# Editing a helical minibinder against a bacterial DUF1579 protein

The target was a bacterial DUF1579 domain-containing protein, possibly a single domain of it: MNTFVDALLSEKPGIIPEEYDWFKKLIGDWDCDYYDELDGKKRHVKGEWIFRRVLEGIGIQDIFIFPSRETRDNNPQPDGEYGTSLRIFNKNDDCYDVVYTCEGIMKRLTFRKEDDRLVGKVLDEESTYWIFSDITDTGFHWEYVIIDKDGTRNLVCEIFGKK

The starting design was a minibinder of 83 residues: GEEEELREMVREIYEELAEARRAGDSPEDFALARYLRSLLSQLKTLLVMYARSKDPERKRKIYIKAAVLMQQHEERVAEAARQ

This is the structural model for those sequences.
Amino acid sequence: MNTFVDALLSEKPGIIPEEYDWFKKLIGDWDCDYYDELDGKKRHVKGEWIFRRVLEGIGIQDIFIFPSRETRDNNPQPDGEYGTSLRIFNKNDDCYDVVYTCEGIMKRLTFRKEDDRLVGKVLDEESTYWIFSDITDTGFHWEYVIIDKDGTRNLVCEIFGKK
Amino acid sequence: GEEEELREMVREIYEELAEARRAGDSPEDFALARYLRSLLSQLKTLLVMYARSKDPERKRKIYIKAAVLMQQHEERVAEAARQ
């Protein structure tokens, strides 16, 4: 019996009302395709993204990995990530308070639902957003976006998840 | 021009990070790799913004921010070499 895992993992959304259970379709294990631009060329890297309910249902935690554990020995990326986000429902502000961290990176975000998208505003960065969209039982799209003052959308990287 | 210099900054730090990963697992190697990943992330973001901006004044501000980051990096490397 693993006391830590038993304390961490949960099977139910806890106090999260159904109308705010926005991450429920993301729960599970996803094979991911990560895309950005490196040295003027498109880069494609295989990854993993794993979402679970945690902390007696007050939270969602994920583990994001690129290159994936299966592929990273044959396709090492020095800037690869093995990180985690903890997402806590905030009833007072109708949002999720989120932190993501991996080696050398720490981001604080507030996620809100906008139509069919989950839009995370990165709190310590100007006009910077992490966006989940096209969320279904078998797929999702994720984007790291910076919006200039004139409304120009700058895509830093994106991820496609599939089951 | 400035865009090409930004690309070179990104490539330089990417290669330094790759070298830091090959150097080993000492506390100094981990600290260096952690720092370089953070710097690389910032420079990549600035390059994307530079390449997409249509405002010359904004482009110049982005380039200056990247140049400051690189100057700070060069100072850090120089200080480490004195020890």
């Amino acid at each position: 019996m693993n006391t830590f895992v038993d304390a961490l993992l949960s099977e139910k959304p806890g106090i999260i009302p159904e109308e705010y259970d926005w991450f429920k379709k993301l729960i599970g294990d996803w094979d991911c395709d990560y895309y950005d631009e490196l040295d003027g060329k498109k880069r494609h890297v295989k990854g993993e993204w794993i979402f679970r309910r945690v902390l007696e249902g007050i939270g969602i935690q994920d583990i994001f990995i690129f290159p994936s554990r299966e592929t990273r020995d044959n396709n090492p990326q020095p800037d690869g990530e093995y990180g985690t986000s903890l997402r806590i429902f905030n009833k007072n502000d109708d949002c999720y308070d989120v932190v993501y961290t991996c080696e050398g990176i720490m981001k604080r975000l507030t996620f809100r639902k906008e139509d069919d998208r989950l839009v995370g505003k990165v709190l310590d960065e100007e006009s910077t957003y992490w966006i989940f969209s096209d969320i279904t039982d078998t797929g999702f799209h994720w984007e790291y976006v910076i919006i200039d003052k004139d409304g120009t959308r700058n895509l830093v990287c994106e991820i496609f998840g599939k089951k | 021009g400035e865009e090409e210099e930004l690309r070179e900054m990104v490539r330089e730090i990417y290669e330094e990070l790759a070298e830091a990963r090959r150097a080993g697992d000492s506390p100094e190697d981990f600290a260096l790799a952690r720092y370089l990943r953070s710097l690389l992330s910032q420079l990549k973001t600035l390059l994307v913004m530079y390449a997409r901006s249509k405002d010359p004044e904004r482009k110049r501000k982005i380039y200056i921010k990247a140049a400051v980051l690189m100057q700070q990096h060069e100072e850090r490397v120089a200080e480490a070499a004195r020890q």

The site combined acidic loops with a more hydrophobic stretch of strands. In the starting model, binder helix 1 lay against target Pro78 and Asp79, while binder Arg21 and Arg37 both paired with target Glu103. Helix 2 ran on past target Ile105 to Ile146, Asn154 and Val156, and helix 3 reached target Asp148. Everything said here about binding, structures and outcomes alike, comes from computed predictions rather than measurements.

Each mutant was built from the best design so far, called the current lead, and compared with it. All edits were in the binder.

1. The mutant p.Leu17Met/p.Arg58His ranked worse than the starting design, which remained the current lead. In helix 1, Met17 rested on target Pro78 and Asp79 just as leucine had. In helix 3, His58 replaced a salt bridge to target Asp148 with a hydrogen bond. Either the more flexible methionine or the lost charge pair could have been costly here, but the two were not separated.

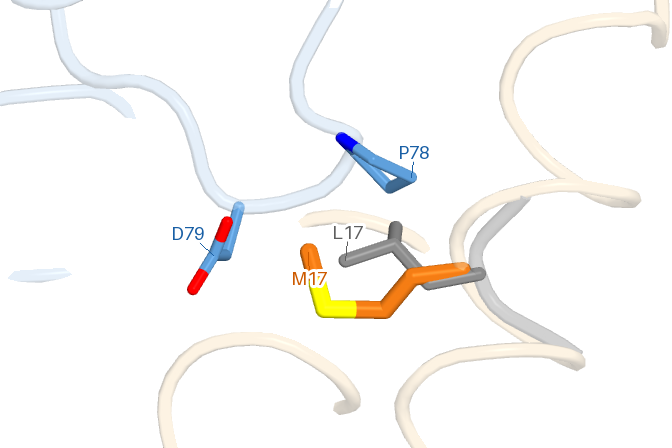
The p.Leu17Met edit beside target Pro78 and Asp79, with the old side chain in gray, the new one in orange and target residues in blue. Throughout, dashed lines are the polar contacts of just the one model drawn; only those that persist from model to model count as bonds in the text.

2. With p.Arg21Asn/p.Arg37Leu, the design scored far below the current lead. Asn21 in helix 1 kept a hydrogen bond to the backbone of target Pro78, but Leu37 in helix 2 could not reproduce arginine's bonds to the backbone of target Gly80 and Glu103. Both salt bridges to Glu103 vanished. Taking two positive charges away from these acidic loops probably contributed to the drop.

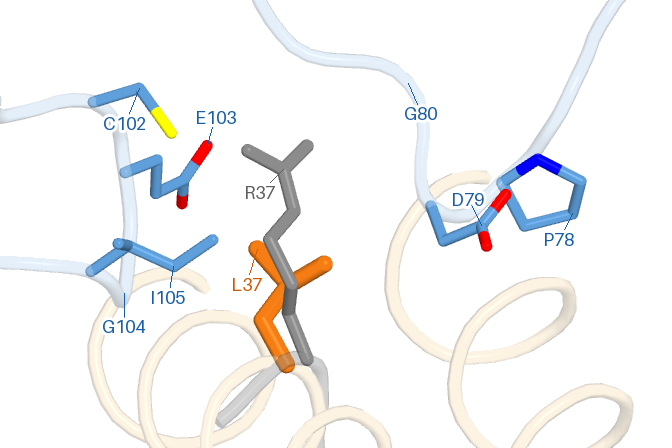
The p.Arg37Leu edit among target Asp79, Gly80, Glu103, Gly104 and Ile105.

3. The single edit p.Arg21Glu was predicted to destabilize the complex and was discarded. Arginine had lain against target Pro78, hydrogen-bonded to its backbone and paired with target Glu103. Glutamate did none of this and placed a negative charge near Glu103, suggesting repulsion on top of the lost contacts.

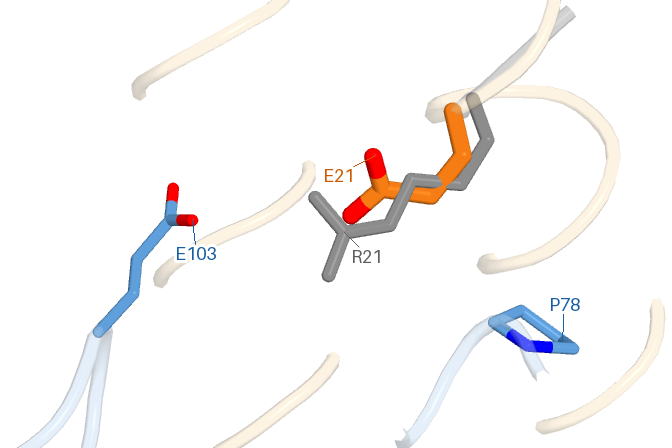
The p.Arg21Glu edit with target Pro78 and Glu103.

4. The mutant p.Arg52Gly ranked far better and became the current lead. Arg52, late in helix 2, had leaned on target Asn154 and hydrogen-bonded to the backbone of target Arg153, whereas glycine only grazed target Thr152 and Asn154. Farther up the helix, binder Ser38 met target Gly104, and binder Arg37 moved its salt bridge from target Glu103 to Glu81. The local contacts did not explain the gain, though removing a bulky side chain may have let the helix settle more comfortably.

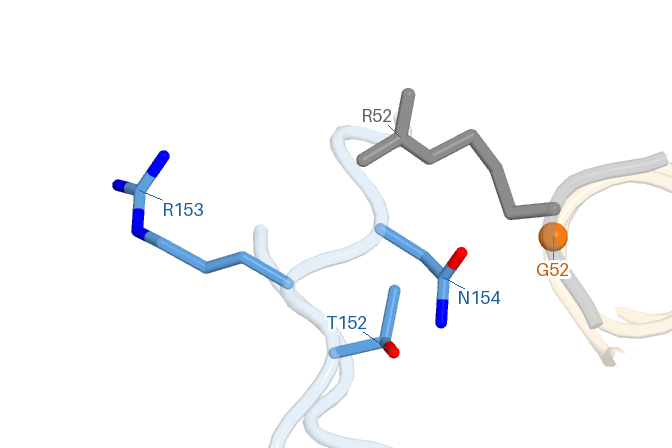
The p.Arg52Gly edit next to target Thr152, Arg153 and Asn154.

5. The pair p.Arg37Gln/p.Lys54Leu scored about level with the current lead and was not kept. Gln37 gave up the salt bridge to target Glu81, but hydrogen-bonded to the backbone of target Asp79 and Gly80 and touched target Ile105. Leu54, in a binder loop, only brushed target Asp148 and Asp150, where lysine had made no lasting contact. A neutral hydrogen-bond donor therefore seemed adequate at position 37.

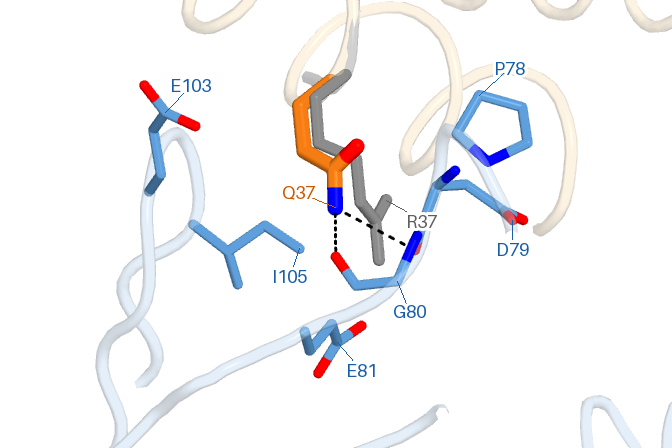
The p.Arg37Gln edit with target Asp79, Gly80, Glu81 and Ile105.

6. Introducing p.Leu17Tyr/p.Phe30Arg was predicted to destabilize the complex greatly. Tyr17 stayed on target Pro78 and Asp79 and added a hydrogen bond to target Glu103, but binder Arg21 lost both its salt bridge to that glutamate and its packing against Pro78. Position 30 hardly reached Glu103 before or after. The large ring may have displaced Arg21, although a contribution from Arg30 could not be excluded.

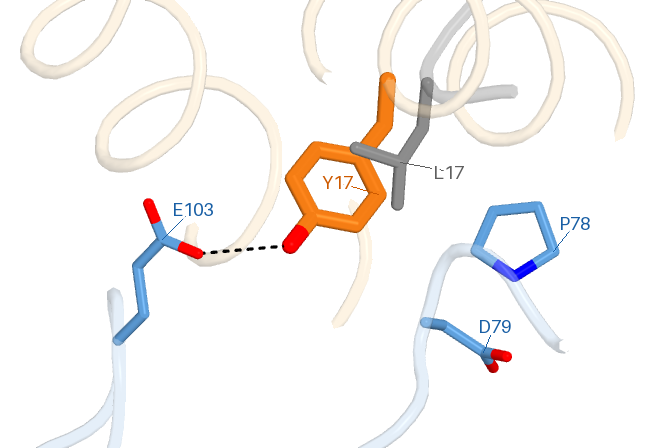
The p.Leu17Tyr edit near target Pro78, Asp79 and Glu103.

7. The mutant p.Leu17Lys/p.Leu40Lys ranked far worse than the current lead. Both leucines had rested against target Asp79. Lys17 now formed a salt bridge with target Glu103, and Lys40 in helix 2 formed one with Asp79 while also approaching the positive target Arg43. Charged groups must shed water to enter an interface, and the new pairs perhaps failed to repay that cost and the repulsion.

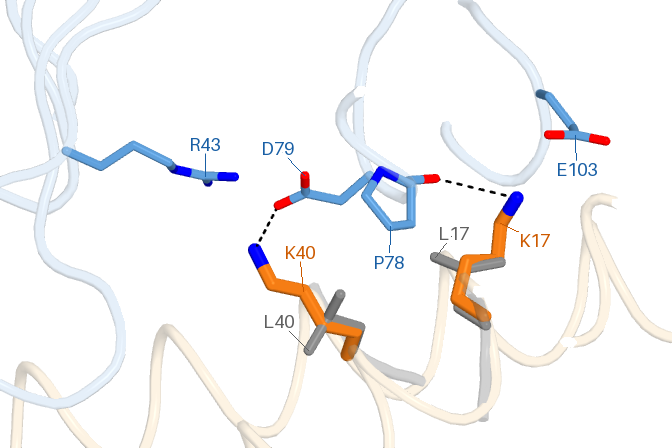
The p.Leu17Lys/p.Leu40Lys edits with target Arg43, Pro78, Asp79 and Glu103.

8. After p.Val48Gln/p.Lys54His, the design scored far below the current lead. Val48 in helix 2 had sat against target Asn154 and Val156, and glutamine retained only Val156. His54 made just glancing contact with target Asp150 and Thr152. Putting a longer, polar side chain on these strands was the likelier cause, though that edit was not tested alone.

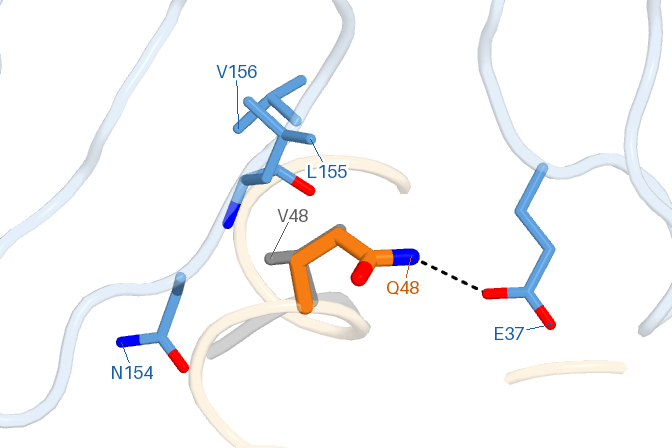
The p.Val48Gln edit beside target Asn154, Leu155 and Val156.

9. The combination p.Arg37Pro/p.Lys44Tyr ranked worse. Pro37 touched target Ile105 but lost arginine's polar links to target Asp79 and Glu81. In the middle of helix 2, Tyr44 exchanged salt bridges with target Asp36 and Asp79 for packing against target Glu37 and Val156 and a hydrogen bond to the Glu37 backbone. Proline lacks a backbone amide hydrogen and tends to disrupt helices, so strain may have compounded the lost charge pairs.

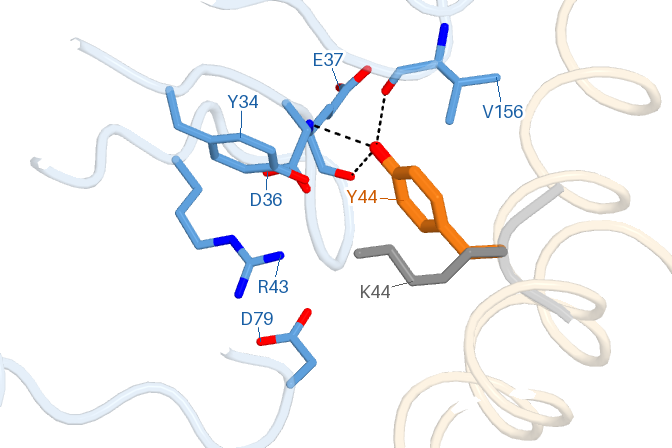
The p.Lys44Tyr edit among target Asp36, Glu37, Asp79 and Val156.

10. The edit p.Ala18Gly left the ranking essentially unchanged and was not carried forward. The alanine methyl group in helix 1 had rested on target Pro78, which glycine scarcely reached. That small contact appeared to contribute little.

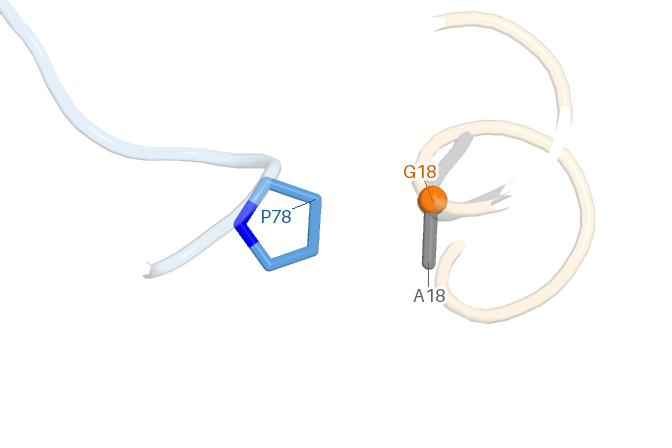
The p.Ala18Gly edit next to target Pro78.

11. The mutant p.Phe30Gln/p.Lys44Asn scored below the current lead. Position 30 remained at the fringe of target Glu103. The short, neutral Asn44 lost the salt bridges to target Asp36 and Asp79 and only skimmed target Val156. Together with mutant 9, this suggested that a long, positive side chain suited position 44, although both mutants carried a second edit.

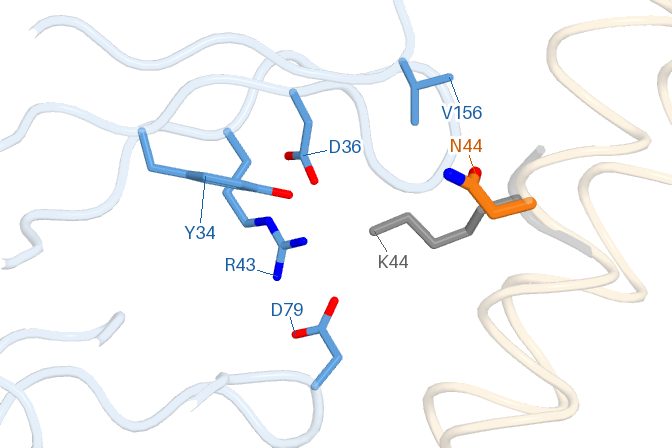
The p.Lys44Asn edit with target Asp36, Arg43, Asp79 and Val156.

12. With p.Leu40His, the design ranked about the same, and the current lead stood. Histidine lay against target Asp79 as leucine had. Binder Lys44 lost its salt bridge to Asp79 but gained a hydrogen bond to target Tyr34. Position 40 thus seemed to tolerate a polar, mostly uncharged ring, and Lys44 could apparently exchange one of its partners.

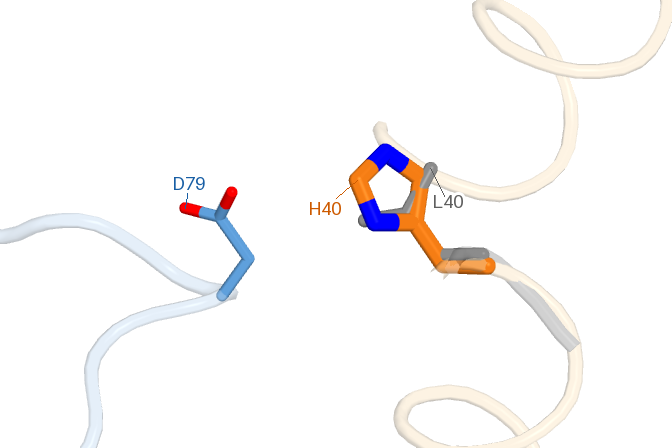
The p.Leu40His edit beside target Asp79.

13. The pair p.Arg37Gln/p.Arg58His was predicted to stabilize the complex, and this mutant became the current lead. Gln37 again traded the salt bridge with target Glu81 for contact with target Ile105, and bonded to the backbone of target Asp79 and Gly80. His58 left target Asp148 to pack against and hydrogen-bond with target Glu126. Along helix 2, binder Ser41, Thr45 and Val48 gained contacts with target Ile105, Tyr144 and Ile146, respectively. Each edit had appeared earlier with another partner and without a gain, so the benefit may have depended on context and could not be assigned to either alone.

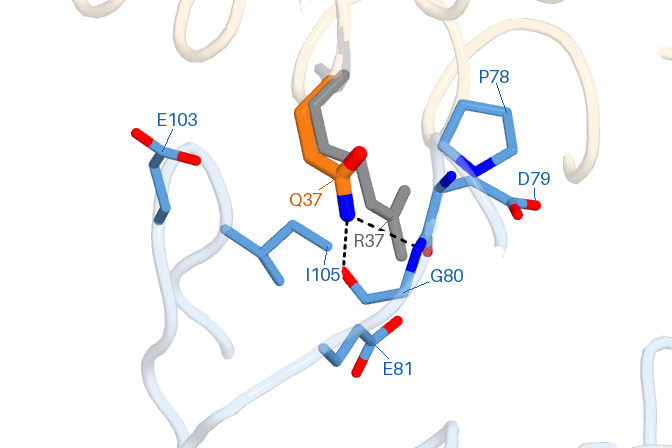
The p.Arg37Gln edit among target Pro78, Asp79, Gly80, Glu81 and Ile105.

14. The charge reversal p.Arg34Glu scored on a par with the current lead and was not adopted. Glu34 in helix 2 still touched target Glu103, though no longer target Gly104. Unlike binder Arg21, Arg34 had formed no salt bridge with Glu103, which may be why the same substitution mattered so much less here.

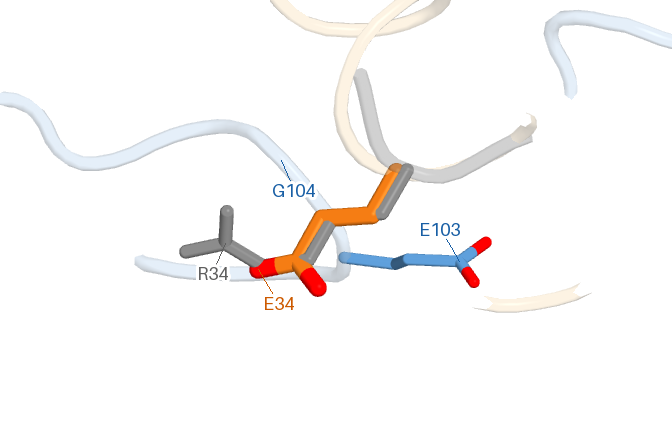
The p.Arg34Glu edit with target Glu103 and Gly104.

15. The mutant p.Leu17Val/p.Gln37Lys ranked far worse. The shorter Val17 reached target Pro78 but not Asp79. Lys37 bonded to the backbone of target Gly80 and Glu103, giving up glutamine's bond to Asp79 and its contact with target Ile105. Binder Ser38 and Ser41 also came away from target Gly104 and Ile105. Either edit could have spoiled the fit in this region.

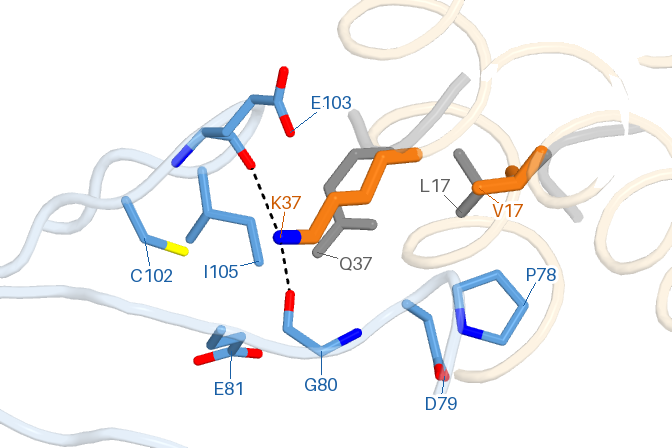
The p.Leu17Val/p.Gln37Lys edits near target Pro78, Asp79, Gly80, Glu103 and Ile105.

16. On its own, p.Arg21Tyr scored far below the current lead. Tyrosine still lay on target Pro78, but lost the bond to its backbone and offered target Glu103 a hydrogen bond in place of a salt bridge. Binder Ser38 and Ser41 again lost their contacts. As in mutant 3, arginine's combination of reach, charge and hydrogen-bond donors appeared hard to replace.

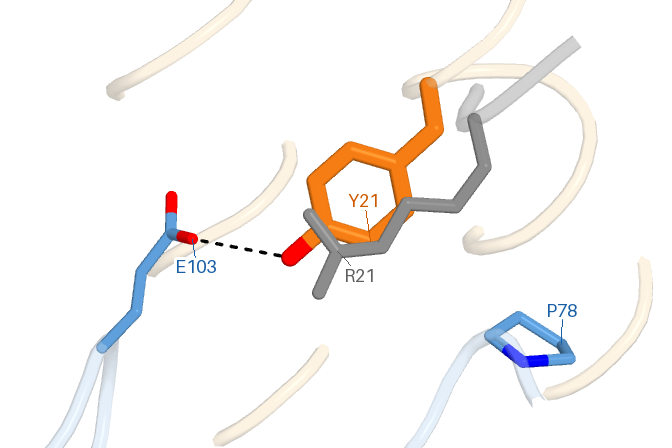
The p.Arg21Tyr edit beside target Pro78 and Glu103.

17. With p.Tyr35Asn/p.Thr45Val, both in helix 2, the design ranked better and became the current lead. Neither residue at position 35 made lasting contact with the target. Valine, which resembles threonine with a methyl in place of the hydroxyl, replaced a hydrogen bond to target Tyr144 with packing against it. A nonpolar group plausibly suited this surface, but an indirect effect of Asn35 remained possible.

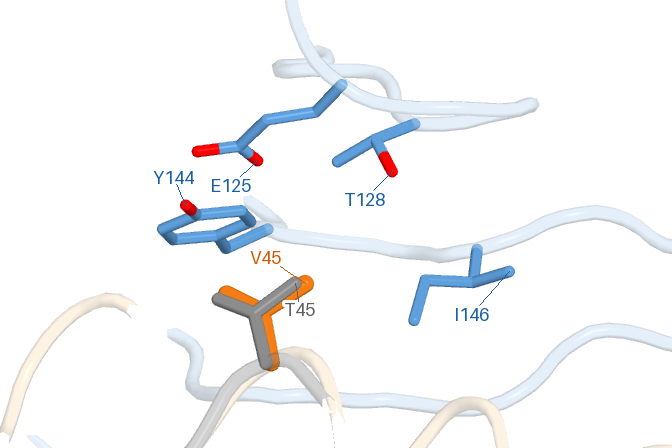
The p.Thr45Val edit with target Glu125, Thr128, Tyr144 and Ile146.

18. The edit p.Arg11Glu ranked about level with the current lead and was not kept. Both side chains reached from helix 1 to target Asp39, and glutamate brought a like charge close to it. Water may have screened the repulsion, but the contacts alone did not explain the tolerance.

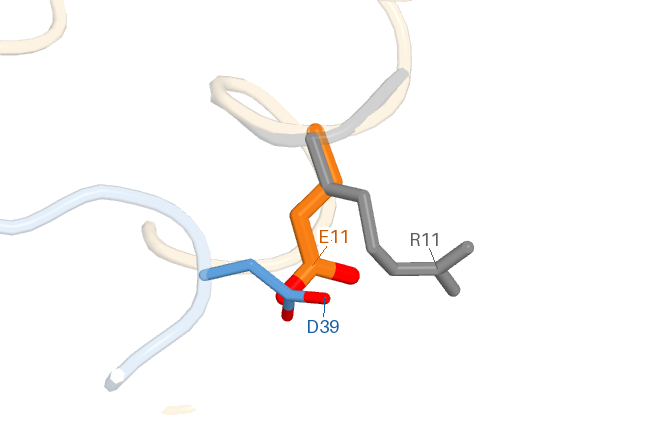
The p.Arg11Glu edit next to target Asp39.

The best design overall was mutant 17, which carried p.Tyr35Asn/p.Arg37Gln/p.Thr45Val/p.Arg52Gly/p.Arg58His. It ranked far better than the start, and its interface was predicted with confidence.

Its sequence was: GEEEELREMVREIYEELAEARRAGDSPEDFALARNLQSLLSQLKVLLVMYAGSKDPEHKRKIYIKAAVLMQQHEERVAEAARQ

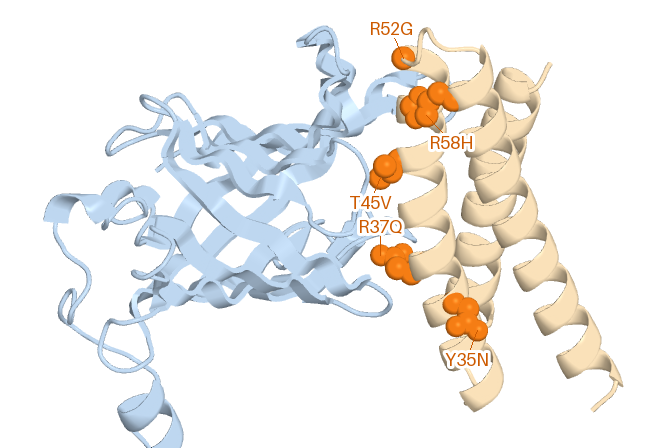
The whole final complex, with the target in pale blue, the binder in pale orange and the side chains that differ from the start as orange spheres.

At the target's acidic loops, the predictions favored binder Arg21 bridging target Pro78 and Glu103, with binder Tyr14 and Leu17 covering Pro78 and Asp79. Every mutant that replaced Leu17 fared worse, though each had a second edit. On helix 2, they favored a side chain at position 37 able to bond to the target Asp79 backbone, such as glutamine, an uncharged residue at 40, and lysine at 44 within reach of the target's aspartates.

Over the strands, the predictions favored compact nonpolar residues, with binder Val45 on target Tyr144 and binder Val48 on target Ile146, Asn154 and Val156. Glycine in place of arginine at binder position 52 gave the clearest gain from a single edit, while His58 against target Glu126 was supported only in combination with Gln37. Binder positions 11, 18 and 34 tolerated the changes tried. The predictions argued most directly against replacing Arg21 and, on the evidence of paired edits, against proline at 37, glutamine at 48, and extra lysines at 17, 37 or 40, however acidic the facing surface looked.